The site on the cation transport regulator ChaB poses a mixed chemical problem. Its helices and loops place basic and acidic side chains close to exposed hydrophobic ones, so an antibody Fv has to cover nonpolar surface while accommodating charges of both signs. All structures and binding outcomes described here came from computation, and none was measured.

Target sequence: MEATWMPHSEHGEIHDRAELPESVYAFPRQRKEPLTDATHVKNALARFDQVEGVSDADRDLAFANIKKAAAHYGVELHENNWRELGR

Starting Fv: VH: EVQLVQSGAEVKKPGESLKISCKGSGYTFTDYYIGWVRQMPGKGLEWMGDIDIFFDDQTYSEKFKVQVTISADKSISTAYLQWSSLKASDTAMYYCARMPNNPNDDLLWVIDYWGQGTLVTVSS VL: DIVMTQTPLSLSVTPGQPASISCRSSQSLYRSWMPNQLHWYLQKPGQSPQLLIYKVSNRFSGVPDRFSGSGSGTDFTLKISRVEAEDVGVYYCSQSTYIPITFGQGTKVEIK

In silico complex, binder last:
């Protein structure tokens, strides 16, 4: 799954969530689980199973986004797919 | 000085709505989560859910997600816990609590400060 | 949900004597990106809870050094080297490695 995520710093300084593009979210269409720093990457991982109203394809994209953001922010992630998080 | 000041005690009847508040001061309100914790009379602590203030991004305990709404108004540094229809079993003390959301904060996802509590009594 | 089990549930201690509280989680609290988020809170009579120990063994600001925490995985311990009158209250362990955040049942500490 090709990630859609891009770091928020490429969009200038952000003062309001309404200014954030879909590309900073794990679930871009739903605008859920922002990936704006290492804390939010960890939060998105911890709360992944709590996101409702999303398909398995949405979860595949979200995990790809989380992996890209984790690499960018230096968050260690050993899981290869989202089904491994619930174990 | 960090403070979380909650709204006052409430006496309500079953079926009534209620919105209680938690005002944060002495820190940058949007840099933290605000969580809500229930303590039933003589019982322990139950995390109900929290909100990332900056993103308006709520997470709920499965037990509470259809019973309450968590919200915030950033302009007045205030978070809310709200019921549309109270039950007698909602009688409890409700605490707000803050958790840092800064990746460099050693206290990440640790409740470092608690509000004074809001006692909600629901009786006919 | 992660069940946190505390033992004992009640403890009566002579002033100046040590106290020890055990907290066991229903599964390991270790994750490589969020290891051992195990914390201890004290709720003194008539007060809100307050943070004592975070991430297993770190004392929060202002917490006396007679309080110490240890453990890993599923088994954690809070120790009070010499119990004082102001230490009375209910002690809760809590984990934040997994959502929902969960608390132990509490351990009531009293002075004899």
């Amino acid at each position: 799954m090709e990630a859609t995520w891009m770091p928020h710093s490429e969009h200038g300084e952000i003062h309001d969530r309404a200014e954030l593009p879909e590309s900073v979210y794990a679930f871009p269409r739903q605008r859920k689980e922002p990936l704006t720093d290492a804390t939010h990457v960890k939060n998105a991982l911890a709360r992944f199973d709590q996101v409702e109203g999303v398909s398995d394809a949405d979860r595949d994209l979200a995990f790809a986004n989380i992996k890209k953001a984790a690499a960018h922010y230096g968050v260690e992630l050993h899981e290869n797919n989202w089904r491994e998080l619930g174990r | 000085e960090v403070q979380l000041v909650q709204s006052g005690a409430e006496v309500k009847k079953p079926g009534e709505s209620l919105k209680i508040s938690c005002k944060g001061s002495g820190y940058t309100f949007t840099d933290y989560y605000i969580g809500w914790v229930r303590q039933m009379p003589g019982k322990g602590l139950e995390w109900m859910g929290d909100i990332d203030i900056f993103f308006d991004d709520q997470t709920y305990s499965e037990k509470f997600k259809v019973q309450v709404t968590i919200s915030a108004d950033k302009s007045i540094s205030t978070a809310y816990l709200q019921w549309s229809s109270l039950k007698a079993s909602d009688t409890a003390m409700y605490y707000c609590a803050r958790m840092p959301n800064n990746p460099n904060d050693d206290l990440l996802w640790v409740i470092d400060y608690w509000g004074q509590g809001t006692l909600v009594t629901v009786s006919s | 949900d992660i069940v946190m089990t505390q033992t004992p549930l009640s403890l009566s201690v002579t002033p100046g004597q040590p106290a020890s509280i055990s907290c066991r989680s229903s599964q390991s609290l270790y994750r490589s990106w969020m290891p051992n988020q195990l914390h201890w809170y004290l709720q003194k009579p008539g007060q809100s809870p307050q943070l004592l120990i975070y991430k297993v063994s770190n004392r929060f600001s202002g917490v006396p050094d007679r309080f110490s925490g240890s453990g890993s995985g599923t088994d954690f311990t809070l120790k009070i080297s010499r119990v004082e009158a102001e230490d009375v209250g209910v002690y809760y362990c809590s984990q934040s490695t997994y959502i929902p955040i969960t608390f132990g049942q509490g351990t009531k500490v009293e002075i004899k």

Binder residues are marked VH or VL, and unmarked residues belong to ChaB. Numbering is sequential along each chain and follows no antibody scheme. Each variant was compared with its parent, the best design up to that point.

VH T59E + VL R31I ranked lower than the starting design. In CDR-H2, VH T59 had hydrogen-bonded to R47 and rested against Q50, while VL R31 in CDR-L1 had bonded to the L85 backbone. The variant could not be placed reliably on the target, so its contacts offered no explanation.

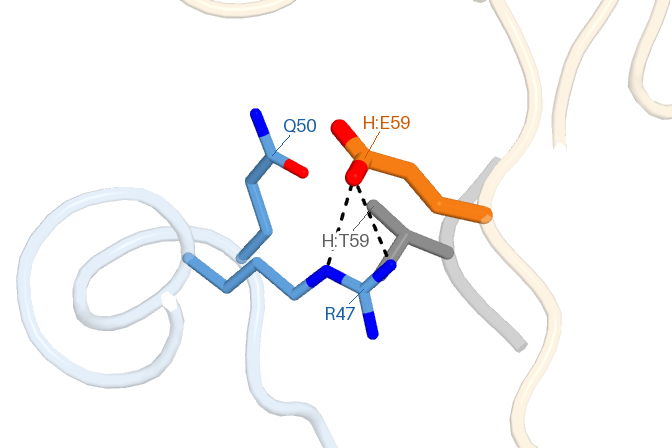
VH T59E beside R47 and Q50, with the old side chain in gray, the new one in orange and target residues in blue. In every panel, a dashed line is a polar contact in that particular model; the description keeps to bonds found in a majority of the models.

VH F54Y + VL W33F ranked about level with the parent, which was retained. In CDR-H2, the tyrosine gave up the phenylalanine's packing on H15 and D16. The smaller CDR-L1 ring kept K42 and L45 but left A46 to VL M34. A salt bridge formed between VH D57 and K32 while that between VH D56 and R17 disappeared, so gains may have offset losses.

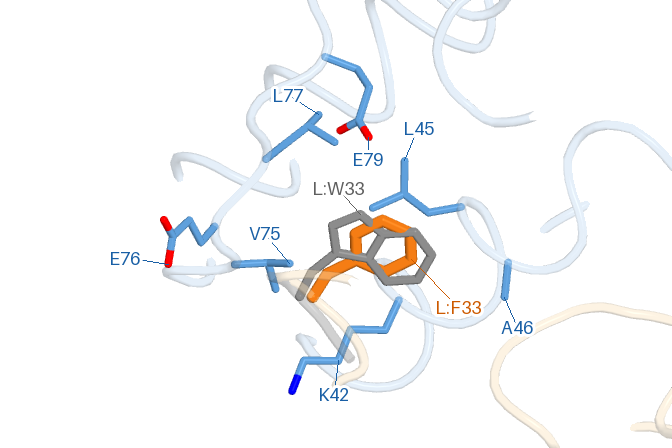
VL W33F among K42, L45, A46 and L77.

VH D56S + VL S32R was predicted to bind more weakly. VH D56 had formed a salt bridge with R17, which serine cannot do, and VL S32 had only grazed E76 and H78. No dependable binding geometry emerged, and neither change could be singled out.

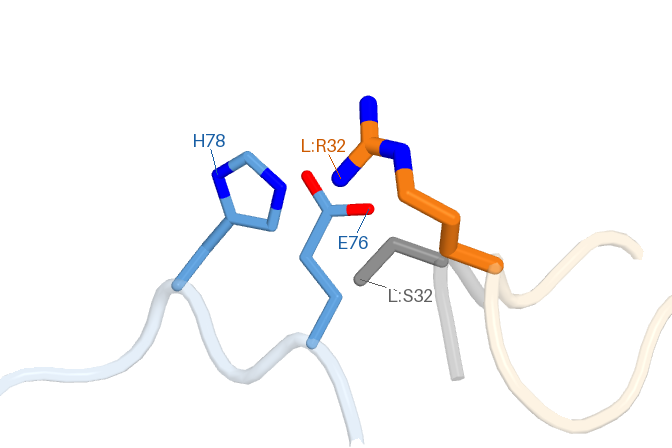
VL S32R near E76 and H78.

VH D57E was predicted to bind more tightly and became the parent. This CDR-H2 residue remained near the like charge of E33, but now hydrogen-bonded to its backbone, plausibly thanks to the extra methylene. VH F54 and VH F55 also settled against R17. In CDR-H3, VH N101 exchanged a hydrogen bond with T39 for one with H40.

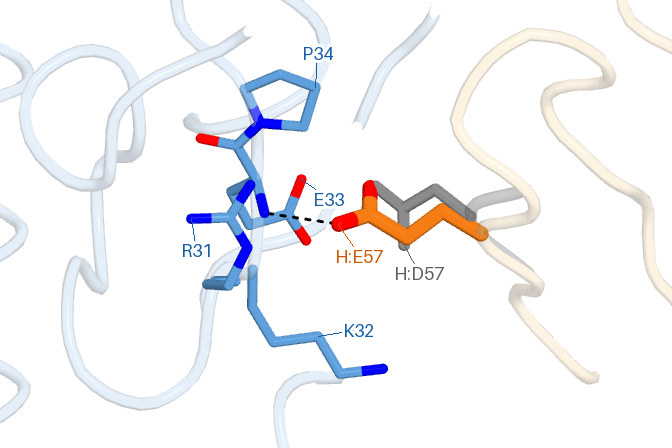
VH D57E alongside R31, K32, E33 and P34.

VH F54Y + VL R31E came out behind in the prediction. VH F54 had lain against I14, D16 and R17, whereas tyrosine found no lasting contact. VL E31 lost the arginine's bond to the L85 backbone and brought a negative charge near E79. Either change could have contributed.

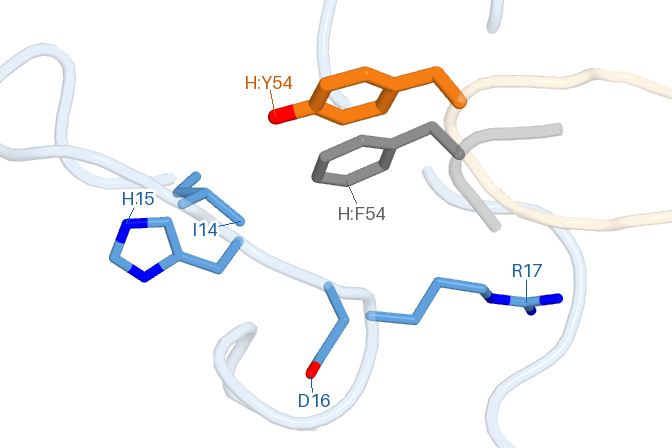
VH F54Y beside I14, H15, D16 and R17.

VH F54K + VL Y98M was predicted to diminish binding. Lysine did not maintain the ring's packing on I14, D16 and R17. In CDR-L3, methionine reached A46 where tyrosine had merely brushed R87, and elsewhere VH E57 paired with R17. These gains apparently fell short of the losses, which included the bond from VH N101 to H40.

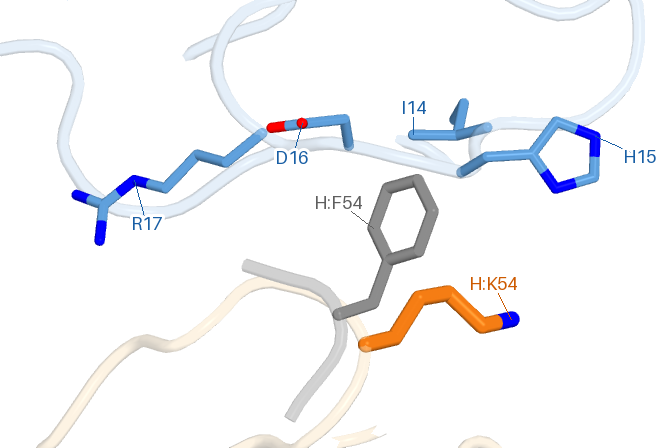
VH F54K facing the target segment from I14 to R17.

VH E57W + VL I99T left predicted binding essentially unchanged and was not kept. Tryptophan traded the backbone hydrogen bond for packing against K32 and E33, and removed the pairing of like charges. In CDR-L3, threonine retained the isoleucine's contact with Q50 but not with R47. VH D52 also lost its bond to H40, so the tie may have concealed opposing effects.

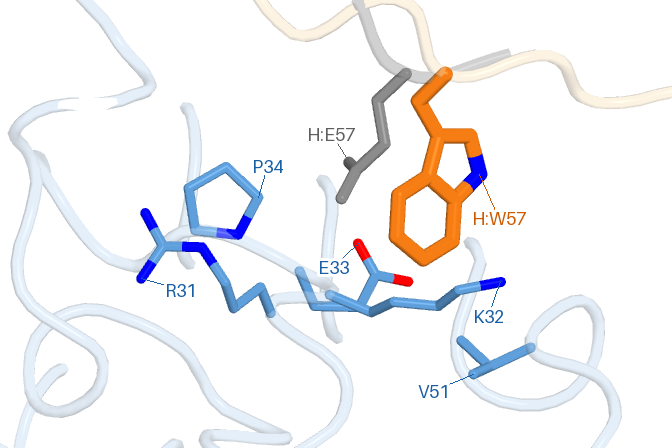
VH E57W near K32, E33, P34 and V51.

VH Y33I + VH L108E ranked far higher, and both changes were carried forward. In CDR-H3, leucine had simply leaned on T39 and K42. Glutamate still packed against T39, but also hydrogen-bonded to it and formed a salt bridge with K42. VH position 33, in CDR-H1, made only glancing contact before and after. A carboxylate suits a neighboring hydroxyl and amine, making VH E108 the likelier contributor, although neither change was tested alone.

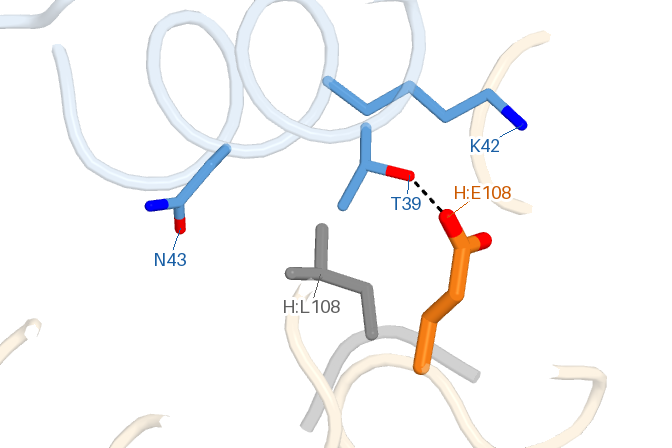
VH L108E next to T39, K42 and N43.

VH W109F + VL W33F was predicted to stabilize the complex and became the parent. In CDR-H3, VH F109 preserved the packing on T39, K42 and N43 without the tryptophan's hydrogen bond to N43. The ring at VL position 33 shifted from K42, L45 and A46 to L45 and L77, and VL S32 came against H78. Phenylalanine may fit those leucines well, but the same VL change had appeared in an earlier tie, and its own share remained uncertain.

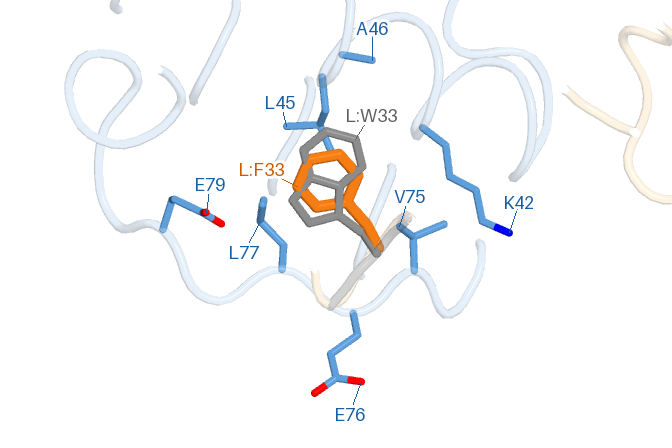
VL W33F with K42, L45, A46 and the segment from V75 to L77.

VL F33L was predicted to bind much more weakly. Leucine kept L45 and L77 and even added V75 and E76, while VL S32 lost E76 and VH F55 lost R17. The contacts alone did not account for so large a drop. A flat, rigid ring may fill this patch or support CDR-L1 in a way that a branched side chain cannot.

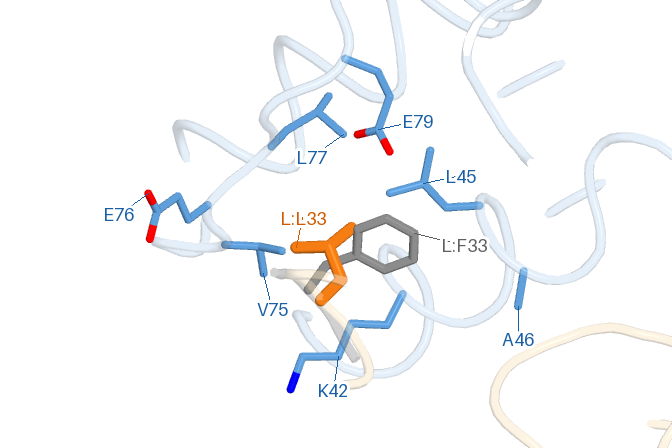
VL F33L among L45, V75, E76 and L77.

VH T59E, this time alone, ranked lower. Glutamate lay against R47 and Q50, but lost the threonine's hydrogen bond to R47 and formed no salt bridge in return. Nearby, VH F55 and VH E57 also lost packing. The short hydroxyl side chain probably had a geometry that an opposite charge could not replace.

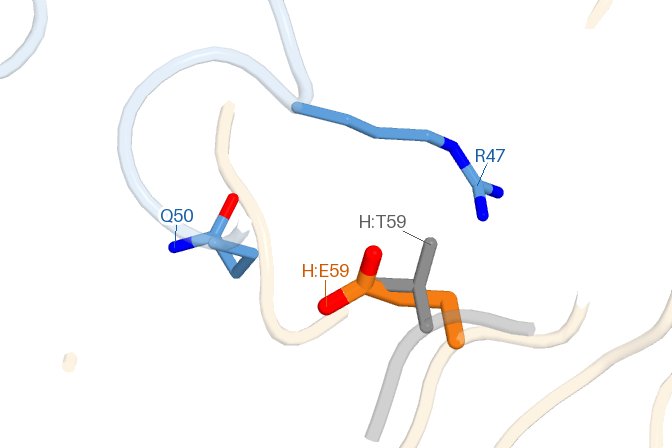
VH T59E next to R47 and Q50.

VH F109G + VL Y98F came out about even in the prediction, and the parent stayed. Glycine gave up the packing on T39, K42 and N43, and VL position 98 lost its faint contact with L85. The contacts did not explain why removing a whole ring was tolerated.

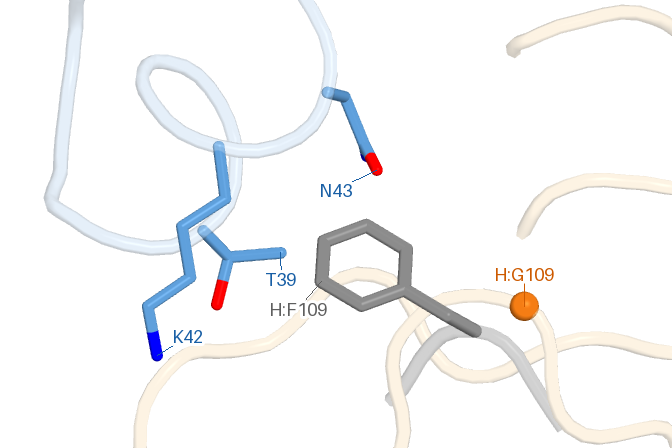
VH F109G opposite T39, K42 and N43.

VH F109G + VH V110T ranked about the same as the parent and was not adopted. The ring's contacts vanished again, and VH position 110 stayed clear of the target with either side chain. VH E108 lost its hold on T39, while VL S32 gained a hydrogen bond to the H78 backbone. Both glycine variants suggested that VH F109 contributed less than its packing implied.

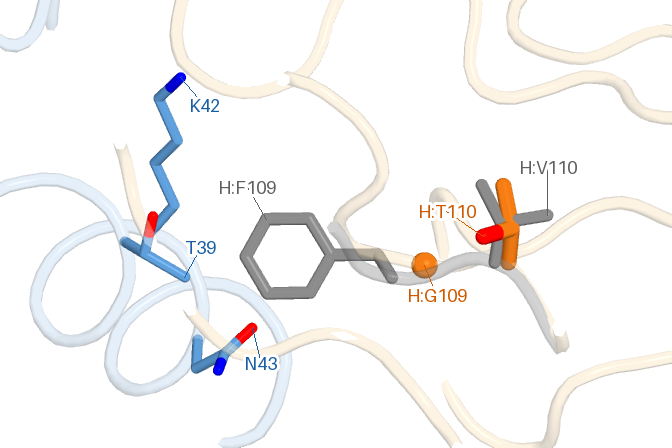
VH F109G + VH V110T shown with T39, K42 and N43.

VH D50Y was predicted to destabilize the complex. This CDR-H2 position exchanged a salt bridge with R47 for a hydrogen bond to N43. VH E57 took over the pairing with R47 but stopped packing on E33, and VH F55 and VH T59 lost Y25 and Q50, respectively. The compact aspartate probably satisfied R47 without disturbing the rest of the loop.

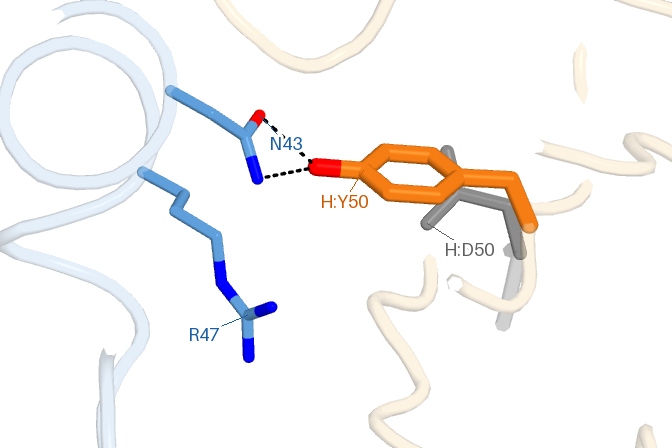
VH D50Y near N43 and R47.

VL Q27S + VL F33L came out far behind in the prediction. VL position 27 made no consistent target contact before or after. Leucine again touched V75 and E76 as well as the ring's partners, L45 and L77, and VL S32 again lost E76. Since VL F33L alone had produced a large drop, it was the likely cause here.

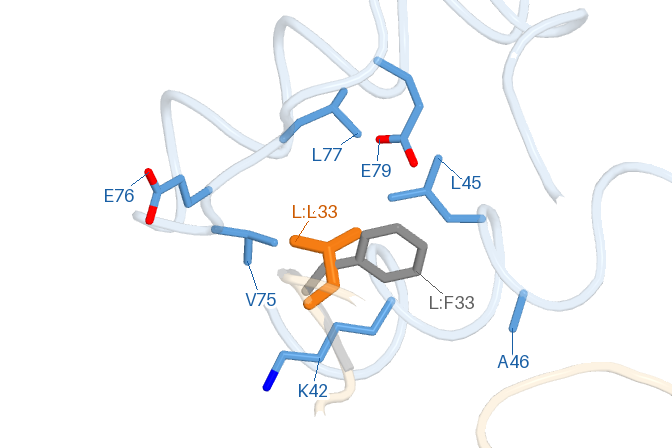
VL F33L shown with L45, V75, E76 and L77.

VL F33Y was predicted to bind about as tightly as the parent, which was retained. Tyrosine held the same contacts with L45 and L77, although VL S32 slipped off H78. Set against the leucine variants, this suggested that the ring mattered and an added hydroxyl was tolerated.

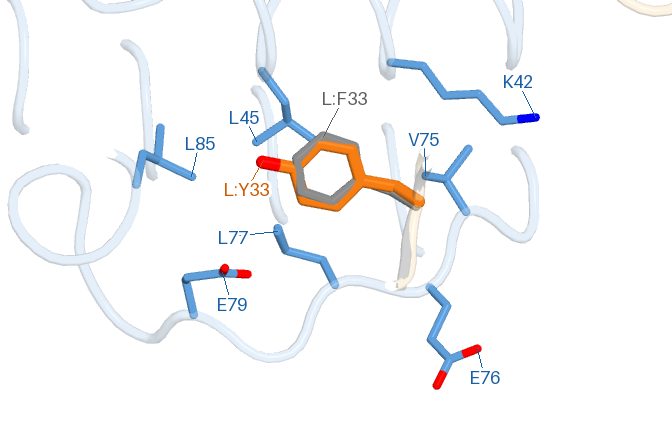
VL F33Y among K42, L45, L77 and L85.

The best design overall carried VH Y33I + VH D57E + VH L108E + VH W109F + VL W33F. It ranked far higher than the start, and its interface was predicted with confidence.

Final Fv: VH: EVQLVQSGAEVKKPGESLKISCKGSGYTFTDYIIGWVRQMPGKGLEWMGDIDIFFDEQTYSEKFKVQVTISADKSISTAYLQWSSLKASDTAMYYCARMPNNPNDDLEFVIDYWGQGTLVTVSS VL: DIVMTQTPLSLSVTPGQPASISCRSSQSLYRSFMPNQLHWYLQKPGQSPQLLIYKVSNRFSGVPDRFSGSGSGTDFTLKISRVEAEDVGVYYCSQSTYIPITFGQGTKVEIK

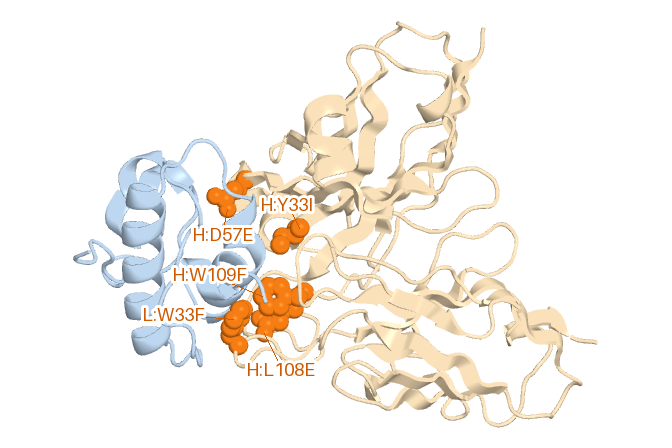
The final complex, with ChaB in pale blue, the Fv in pale orange and side chains that differ from the start as orange spheres.

Overall, the predictions favored well-placed acids against the basic residues of ChaB: VH D50 at R47, VH D56 at R17, and VH E108 at K42 and its neighbor T39, although the latter two positions were varied only in paired changes. They preferred glutamate to aspartate at VH position 57, where it reached the E33 backbone, and threonine to glutamate at VH position 59 beside R47. For nonpolar packing, they favored phenylalanine or tyrosine at VL position 33 against L45 and L77. The best design also kept VH F54 against I14 to R17, the untested VH F55 against L20, Y25 and P34, and VL R31 at the L85 backbone, whereas the ring at VH position 109 appeared dispensable.

The clearest change to avoid, by these predictions, was leucine at VL position 33, followed by tyrosine at VH position 50 and glutamate at VH position 59. Paired changes also cautioned against replacing VH F54, VH D56 or VL R31.